# Antibody variants against a bacterial 8-oxo-dGTP diphosphatase

A glutamate on an exposed strand marked the site on the target, a bacterial 8-oxo-dGTP diphosphatase. The site also took in a largely hydrophobic patch and parts of two helices. Variants of an antibody Fv were each compared with the best design up to that point, called the template. All structures and binding effects came from computation, and none was measured.

Target: MNQRIEVVGAVIVKEGKVLCTQRSVTMRLPHKWEFPGGKVEAGETLKEALVREIKEELDCVIQVNEKITRTEFDYTKSKIALNTFYCSLKGDDIELLEHEAMKWVAPKELLKLTWAPADIPTVRMIMRQMND

Starting Fv: VH: EVQLVQSGAEVKKPGSSVKVSCKASGGSSKNFTDSWVRQAPGQGLEWMGVIFPFSGTTNYAQKFQGRVTITADESTSTAYMELSSLRSEDTAVYYCARHEFNILQMTTVMYWGQGTLVTVSS VL: NFMLTQPHSVSESPGKTVTISCTRSSGNIEFSTVQWYQQRPGSAPTTVIYDNNKRPSGVPDRFSGSIDSSSNSASLTISGLKTEDEADYYCQSEDDILDQDVFGGGTKLTVL

A model of the two together, with the target as the first chain:
């Protein structure tokens, strides 16, 4: 049975900009930009999974705030639901443990990046919500 | 600061429907959701459902699935809750509540309407 | 689905401190947000604590909120208790899988 995979993504906000991360050459959709996160494991809430994934990928602690949206996306080999949340950093240090690059981007500049397709609905919501 | 003003009290017969309105004023953010919560006499607060106005997406408590419809009219800043097939146990004060999210402060504040008494009696 | 359990009632004298508990039945409360609402008789609820421990403007600093991860609970603490604090108090959190709000059963605070 090909069930939909629950995935979480963090929109980390600092000084009016959002953290964007670039997928590495070894990942699916290499070099595409995304919000950092990953799959929800059995027994986790969405926010719990997000805190765990960000610690694993960026070696930092976040506060998970409001949900932005849930995006259902069908890849060739998998069906996902990406749940994105606004987040803030509890510390200052970020270390890229998996991603190729990171960039702090003002909301009006977000579409200048080439995004993984599942992240685009979140990008458009951010532009609507943060640009006013 | 957001102010939520609801429509007036209603007396309804069993089997009928009620539609309660909630008009918002003074909002400073486009980042909000509108929820409906009811309170039967002498009882606690019971969540009914939510609307995300920008997408129009709704989510309802299972208890009310099939009987509740939540809508929003952005042009008038008004949300609506309609409850159908009314029974005597639906007698309650119905509140609208707005979660307003401030992205810069990363804070959420809930504002409450004054409540609408709906009495279901034969 | 989870439940939030509150004591049915608490009482305390003016000037003293009261703590109202809110225990989450499943899922880790540490990864949620907890709000506290005050409802005086005949009135709509108002927010006294949001995001676990923050006060809206106009709420006195004698109201405080906290989280205890070891007991999977939240607490509302009211110090310097005044007679106008007599009200029903509700905790609330979210189920982020179902996208639903969950309320505690409410606690009647009596100030004697």
């Amino acid at each position: 049975m090909n069930q939909r995979i629950e995935v979480v993504g963090a929109v980390i906000v600092k000084e009016g900009k959002v953290l964007c991360t670039q997928r590495s050459v070894t990942m699916r959709l290499p070099h595409k930009w995304e919000f950092p996160g990953g799959k929800v494991e059995a027994g986790e809430t969405l926010k719990e999974a997000l805190v765990r994934e960000i610690k694993e990928e960026l070696d930092c602690v976040i506060q998970v705030n409001e949900k932005i949206t849930r995006t259902e996306f069908d890849y060739t080999k998998s069906k996902i639901a990406l749940n994105t949340f606004y987040c803030s950093l509890k510390g200052d240090d970020i270390e890229l443990l998996e991603h190729e690059a990171m960039k702090w981007v003002a909301p009006k500049e977000l579409l200048k990046l080439t995004w993984a397709p599942a992240d685009i609905p979140t990008v458009r919501m951010i532009m609507r919500q943060m640009n006013d | 600061e957001v102010q939520l003003v609801q429509s007036g009290a209603e007396v309804k017969k069993p089997g009928s429907s009620v539609k309660v309105s909630c008009k918002a004023s003074g909002g400073s953010s486009k980042n909000f959701t509108d929820s409906w919560v009811r309170q039967a006499p002498g009882q606690g607060l019971e969540w009914m459902g939510v609307i995300f106005p920008f997408s129009g997406t709704t989510n309802y408590a299972q208890k009310f699935q099939g009987r509740v419809t939540i809508t929003a009219d952005e042009s008038t800043s008004t949300a609506y809750m309609e409850l159908s097939s009314l029974r005597s146990e639906d007698t309650a004060v119905y509140y609208c509540a707005r979660h307003e999210f401030n992205i810069l402060q990363m804070t959420t504040v809930m504002y409450w309407g004054q409540g609408t008494l709906v009495t279901v009696s034969s | 689905n989870f439940m939030l359990t509150q004591p049915h009632s608490v009482s305390e004298s003016p000037g003293k401190t009261v703590t109202i508990s809110c225990t989450r039945s499943s899922g880790n409360i540490e990864f949620s947000t907890v709000q506290w609402y005050q409802q005086r008789p005949g009135s709509a609820p108002t927010t006294v604590i949001y995001d676990n421990n923050k006060r809206p403007s106009g709420v006195p600093d004698r109201f405080s909120g906290s989280i205890d991860s070891s007991s999977n609970s939240a607490s509302l603490t009211i110090s310097g208790l005044k007679t106008e604090d007599e009200a029903d108090y509700y905790c609330q959190s979210e189920d982020d899988i179902l996208d639903q709000d969950v309320f505690g059963g409410g606690t009647k605070l009596t100030v004697l």

Binder residues carry the prefix H: (heavy chain) or L: (light chain), and target residues have no prefix. Numbering is sequential along each chain and follows no antibody scheme.

In the starting model, CDR-H3 covered the strands. H:Phe101 and H:Thr108 met the glutamate, Glu66, while H:Ile103 and H:Met106 lay against Val13 and Tyr86. H:Asn31 and H:Phe54 reached Gln129 and Arg128, respectively, on the C-terminal helix. The light chain held the helix bearing Leu46 and Lys47, and L:Asp99 formed a salt bridge with Lys67.

## The CDR1 loops and the two helices

Introducing L:Phe31Tyr into the starting Fv left its predicted affinity about unchanged. Either ring rested against Lys47, Glu48 and Val51, and the added hydroxyl found no evident partner. New packing of L:Ile97 on Leu46 and L:Asp99 on Lys67 brought no clear benefit, and the change was not kept.

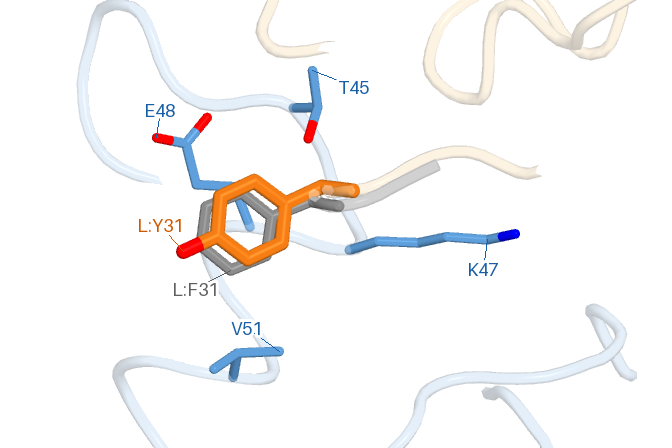
L:Phe31Tyr beside Lys47, Glu48 and Val51, with the old side chain in gray, the new one in orange and target residues in blue. These views use one predicted model apiece and draw its polar contacts as dashes; some don't hold up in repeat predictions, and the text doesn't count them.

The H:Lys30Phe variant looked like neither a better nor a worse binder than the template in the prediction. This CDR-H1 lysine had only grazed Asp132, whereas phenylalanine lay against Gln129. Laying a ring on that polar side chain apparently added little, and lysine stayed.

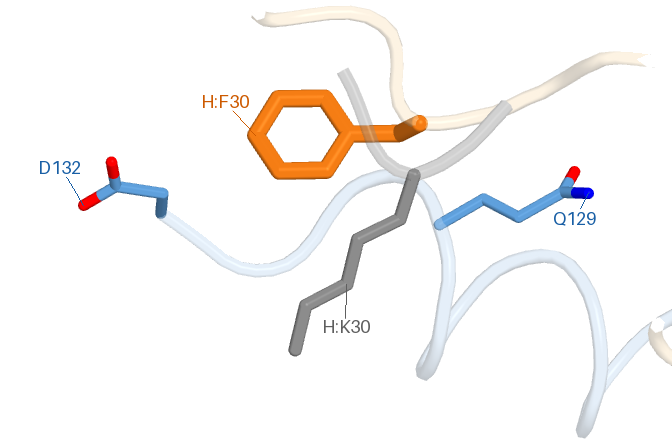
H:Lys30Phe with target residues Gln129 and Asp132.

Against the template, H:Lys30His was computed to be roughly equivalent. Histidine traded the marginal contact with Asp132 for equally marginal ones with Arg128 and Gln129. The starting Fv remained the template.

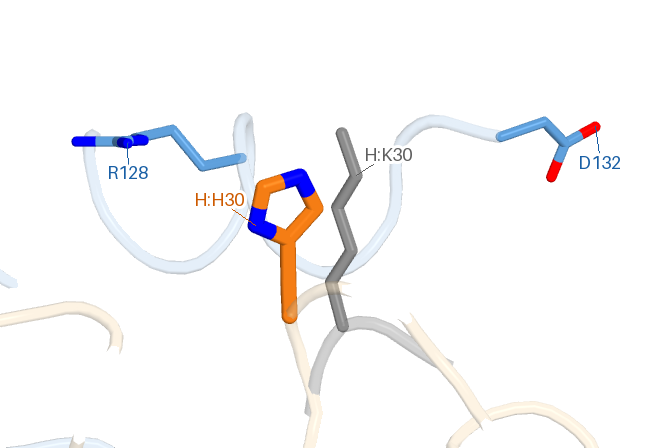
H:Lys30His with target residues Arg128 and Asp132.

Placed together in the template, H:Phe101Leu, L:Asn28Lys and L:Phe31Arg seemed highly unfavorable to predicted binding. The design could not be placed reliably on the target and was set aside. It removed the ring that had covered Asn65, Glu66 and Tyr86 and the one on Lys47, Glu48 and Val51. It also put positive charges near Glu48, but with Lys47 close by. Lost packing or repulsion could have contributed, and no single change could be blamed.

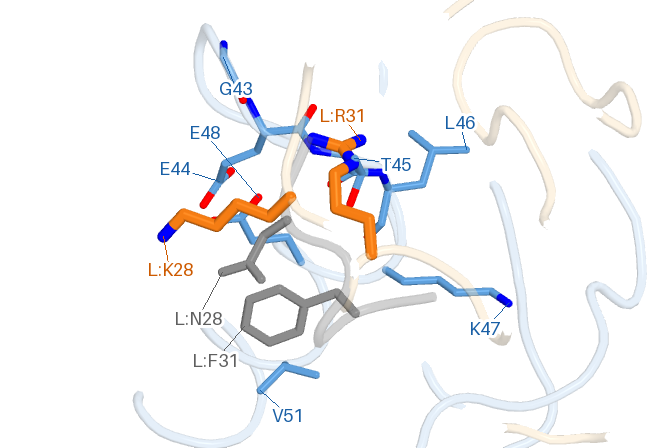
L:Phe31Arg and L:Asn28Lys laid onto the template's pose, near Thr45, Lys47, Glu48 and Val51.

## Around the Leu46 helix

Introducing L:Ile97Arg into CDR-L3 increased the predicted affinity. Isoleucine had only skimmed Glu44, Thr45 and Leu46. Arginine packed against Leu46 and hydrogen-bonded to the backbone of Glu41 and Glu44, while L:Asp99 gained packing on Lys67. Its length and hydrogen-bond donors probably suited the exposed carbonyls of this loop, to which an isoleucine side chain cannot bond. This design became the template.

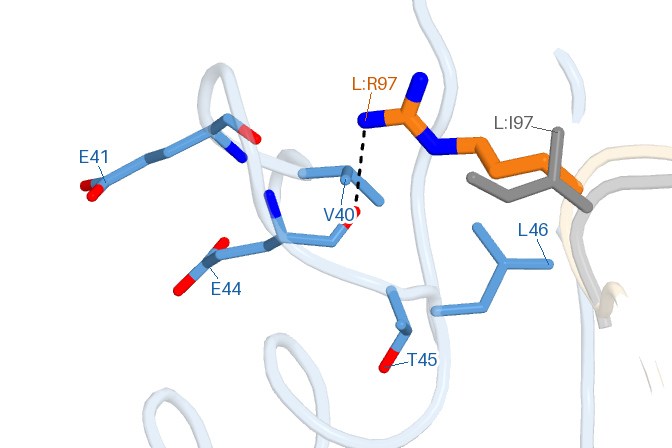
L:Ile97Arg with target residues Glu41, Glu44, Thr45 and Leu46.

In this new background, the modelled L:Phe31Tyr variant looked like no better or worse a binder than the template. Tyrosine again kept the contacts with Lys47, Glu48 and Val51, and elsewhere H:Met106 lost its packing on Ser88. The shared ring appeared to be what counted, and phenylalanine was retained.

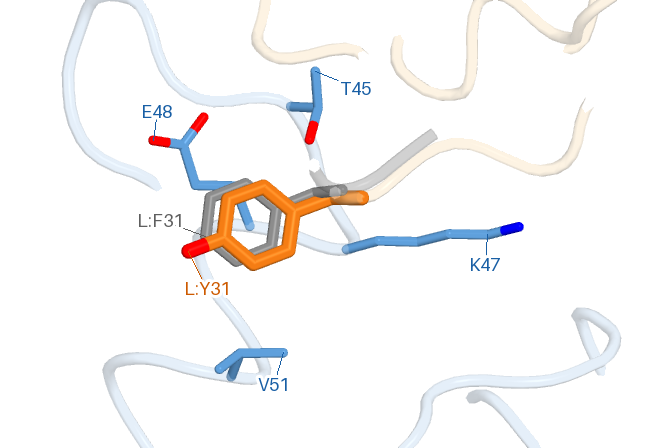
L:Phe31Tyr with target residues Thr45, Lys47, Glu48 and Val51.

## The hydrophobic patch and the C-terminal helix

Compared with the template, H:Ile103His was predicted to bind far more weakly. Isoleucine had sat among Val13, Tyr86, Gln129 and Met130, where the strands meet the C-terminal helix. The histidine design yielded no dependable complex and was dropped. A flat, polar ring was probably a poor match for this mostly nonpolar surface.

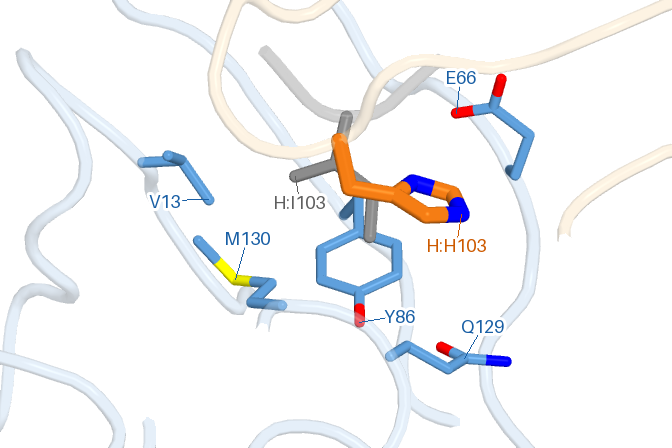
H:Ile103His among target residues Val13, Tyr86, Gln129 and Met130.

H:Phe54Leu, when placed in the template, seemed favorable to predicted binding. The CDR-H2 phenylalanine had touched Met125 and Arg128. Leucine kept both, added Gln129 and hydrogen-bonded to Arg128 through its own backbone. H:Lys30 now lay against Gln129 and bonded to the backbone of Arg128 and Asn131, suggesting that the smaller side chain let the heavy-chain loops settle onto the helix. H:Asn31 lost its bond to the Gln129 side chain, and H:Phe101 lost contact with Asn65 and Tyr86. The change was carried forward.

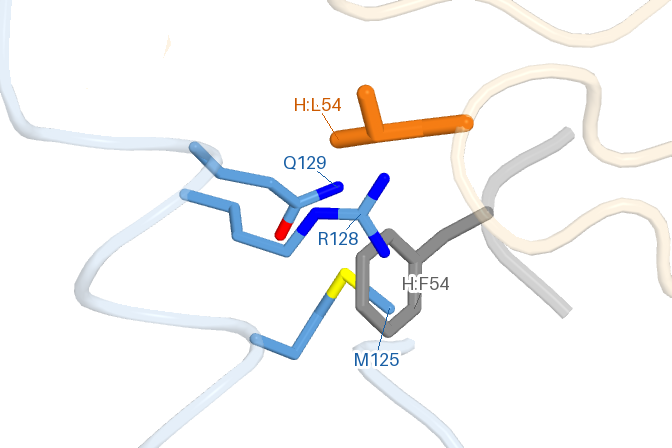
H:Phe54Leu with target residues Met125, Arg128 and Gln129.

## Polar contacts and packing on both helices

Introducing H:Asn31Asp, L:Asp96Ile and L:Arg97Gly greatly decreased the predicted affinity. In the template, H:Asn31 had bonded to the backbone of Gln129, L:Asp96 to that of Leu46 and Lys47, and L:Arg97 to that of Glu44. Aspartate suits the free backbone amides at the start of a helix, a role isoleucine cannot fill. Any of these bonds might have mattered, but no reliable structure emerged to show their fate, and the changes were discarded.

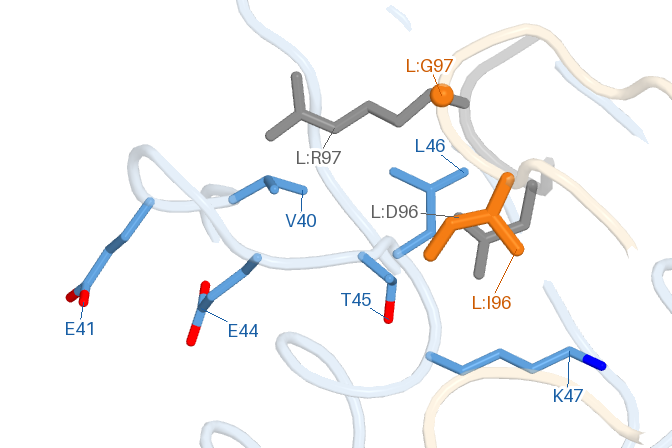
L:Asp96Ile and L:Arg97Gly laid onto the template's pose, near Glu41, Glu44, Leu46 and Lys47.

The H:Leu54Val variant looked like a far worse binder than the template in the prediction. Valine kept the contacts with Met125 and Arg128 but fell short of Gln129. H:Lys30 lost its hold on Arg128 and Gln129, and H:Asn31 bonded to the side chain of Gln129 instead of its backbone. Renewed H:Phe101 packing on Asn65 and Tyr86 did not compensate. A short, β-branched residue apparently seated these loops less well, and leucine stayed.

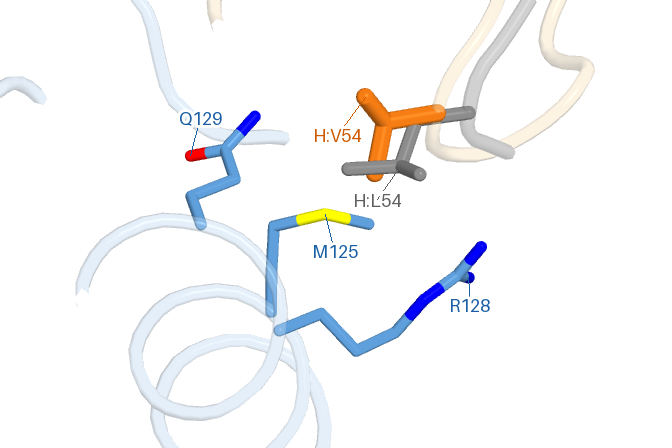
H:Leu54Val with target residues Met125, Arg128 and Gln129.

Against the template, the combination of H:Asn31Gly, H:Ile103Val and L:Phe31Trp was computed to be far weaker. Its position on the target was uncertain, and it was not kept. Glycine removed the side chain that had bonded to Gln129, valine shortened the one against Tyr86 and Met130, and tryptophan enlarged the ring beside Lys47. Their effects could not be separated.

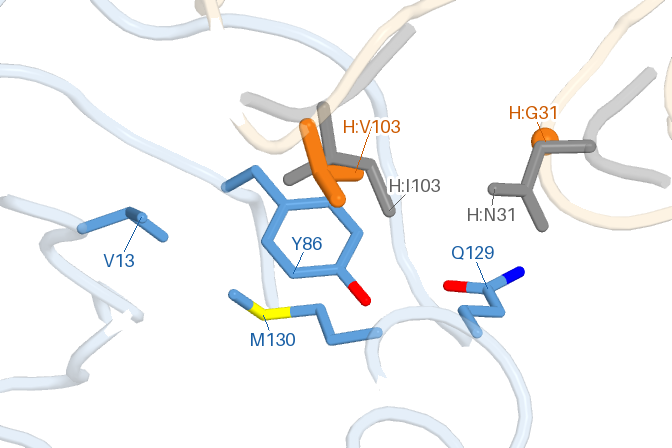
H:Ile103Val and H:Asn31Gly with target residues Val13, Tyr86, Gln129 and Met130.

L:Glu94Trp seemed strongly unfavorable to modelled binding. The CDR-L3 glutamate had formed a salt bridge with Lys47, whereas tryptophan made no consistent target contact. L:Phe31 also lost Lys47, H:Lys30 lost Gln129, and H:His99 lost a hydrogen bond to Glu66, although H:Phe101 and L:Asn28 gained packing. The bulky ring may therefore have disturbed the interface well beyond the salt bridge. Glutamate was retained.

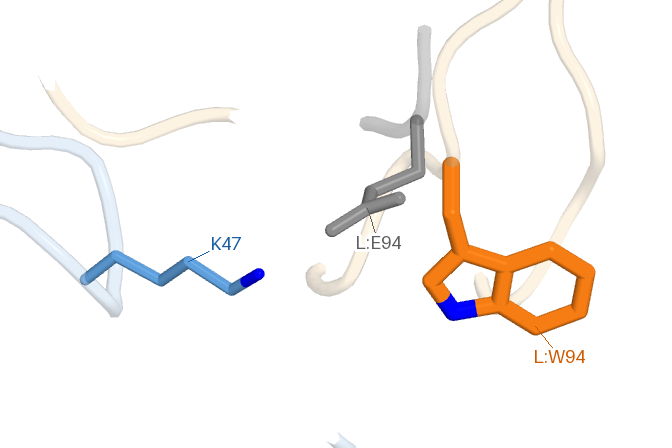
L:Glu94Trp with target residue Lys47.

Introducing H:Leu54Met left the expected affinity essentially unchanged. Methionine reproduced leucine's packing on Met125, Arg128 and Gln129 and the backbone hydrogen bond to Arg128. The two better residues at this position were thus the two that reached Gln129, both nonaromatic and unbranched at the β-carbon. The template kept leucine.

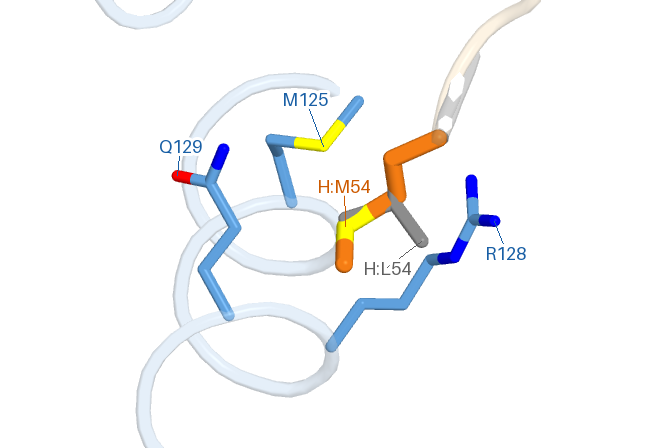
H:Leu54Met with target residues Met125, Arg128 and Gln129.

## The Glu66 strand and the rim of the site

The H:Phe101Arg variant looked like a much worse binder than the template when modelled. Phenylalanine had lain against Glu66, and although arginine could in principle pair with that acid, no trustworthy complex was obtained. The ring may have supplied packing or supported the shape of CDR-H3 in a way that a flexible, charged chain could not. The change was dropped.

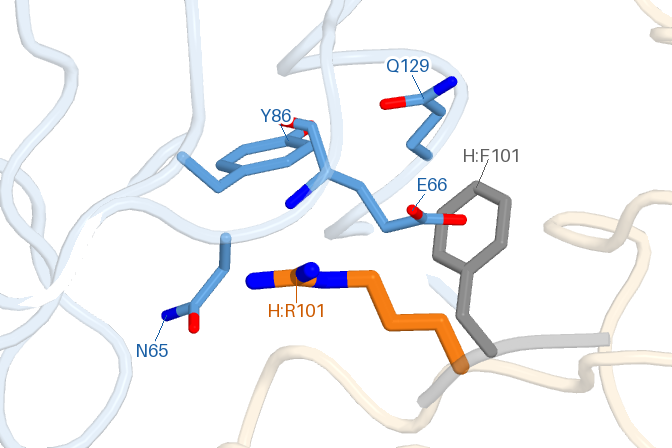
H:Phe101Arg with target residues Asn65, Glu66 and Tyr86.

Relative to the template, the design with H:Ser55Tyr, H:Leu104Lys and L:Gly27Asp was predicted to be weaker. All three positions had been at the fringe of the interface, and all gained contacts. Tyrosine met Met125, Arg128 and Gln129, while lysine touched Gly16 and Met130 and bonded to the latter's backbone. Aspartate reached Thr45 but sat near the like-charged Glu48. Nearby light-chain contacts shifted, with L:Arg97 bonding to Gly43 instead of Glu44 and L:Phe31 leaving Lys47. Repulsion was a plausible cause, though it was not isolated, and none of the changes was kept.

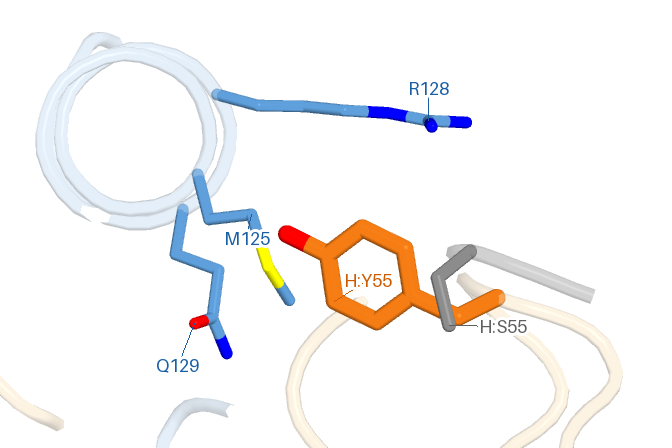
H:Ser55Tyr with target residues Met125, Arg128 and Gln129.

Together, H:Phe101Trp, L:Asn28Tyr and L:Arg97Lys seemed very unfavorable to computed binding. The design put larger rings near Glu66 and near Thr45 and Glu48, and replaced the arginine bonded to Glu44 with a residue offering fewer donors. With no reliable placement on the target, the contacts could not explain the loss, and the template stood.

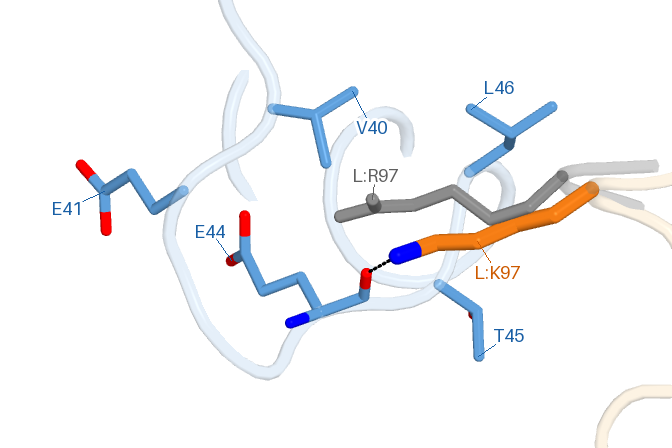
L:Arg97Lys with target residues Glu41, Glu44 and Leu46.

Introducing H:His99Lys, H:Thr108Ser and L:Thr33Asn increased the predicted affinity. Lysine replaced histidine's hydrogen bond to Glu66 with a salt bridge. Serine also bonded to Glu66, which threonine had only brushed in the template. In CDR-L1, asparagine exchanged a faint contact with Lys47 for hydrogen bonds to Gln63 and the backbone of Val64. Better polar pairing along the strand probably explained the gain, though no one change could be credited. The salt bridge from L:Glu94 to Lys47 was lost, so it was apparently dispensable in this setting. All three changes were kept.

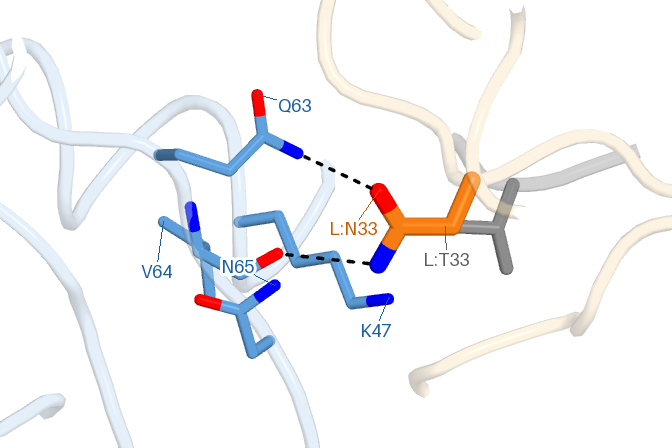
L:Thr33Asn with target residues Lys47, Gln63, Val64 and Asn65.

## The whole interface

That design was the best overall and was predicted to bind far better than the starting Fv. It carried H:Phe54Leu, H:His99Lys, H:Thr108Ser, L:Thr33Asn and L:Ile97Arg.

Final Fv: VH: EVQLVQSGAEVKKPGSSVKVSCKASGGSSKNFTDSWVRQAPGQGLEWMGVIFPLSGTTNYAQKFQGRVTITADESTSTAYMELSSLRSEDTAVYYCARKEFNILQMTSVMYWGQGTLVTVSS VL: NFMLTQPHSVSESPGKTVTISCTRSSGNIEFSNVQWYQQRPGSAPTTVIYDNNKRPSGVPDRFSGSIDSSSNSASLTISGLKTEDEADYYCQSEDDRLDQDVFGGGTKLTVL

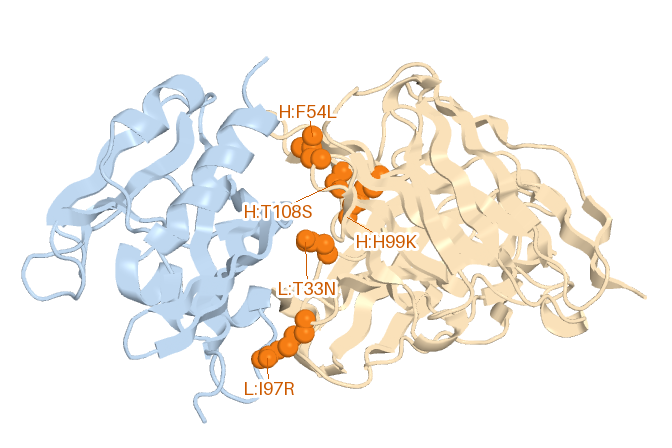
The final complex, with the target in pale blue, the binder in pale orange and side chains that differ from the start as orange spheres.

The predictions favored a hydrophobic CDR-H3 center surrounded by polar contacts, many of them to the target's backbone. H:Ile103 and H:Met106 covered Val13 and Tyr86, and H:Phe101 lay on Glu66. Along that strand, H:Lys99, H:Ser108 and L:Asn33 were favored as a set, supplying a positive charge and hydrogen-bonding groups. The C-terminal helix was best served by leucine or methionine at H:54, with H:Lys30 and H:Asn31 bonding to its backbone. Around the Leu46 helix, the models favored arginine at L:97 and accepted phenylalanine or tyrosine at L:31. L:Asp96 capped that helix and L:Asp99 paired with Lys67, although these two, like H:Met106, were never tested alone.

The predictions disfavored histidine at H:103, arginine at H:101, tryptophan at L:94, and valine or phenylalanine at H:54. More tentatively, they argued against placing an acid beside Glu48 or removing side chains that bond to the target's backbone. Extra contact at the rim was not enough by itself to improve predicted binding.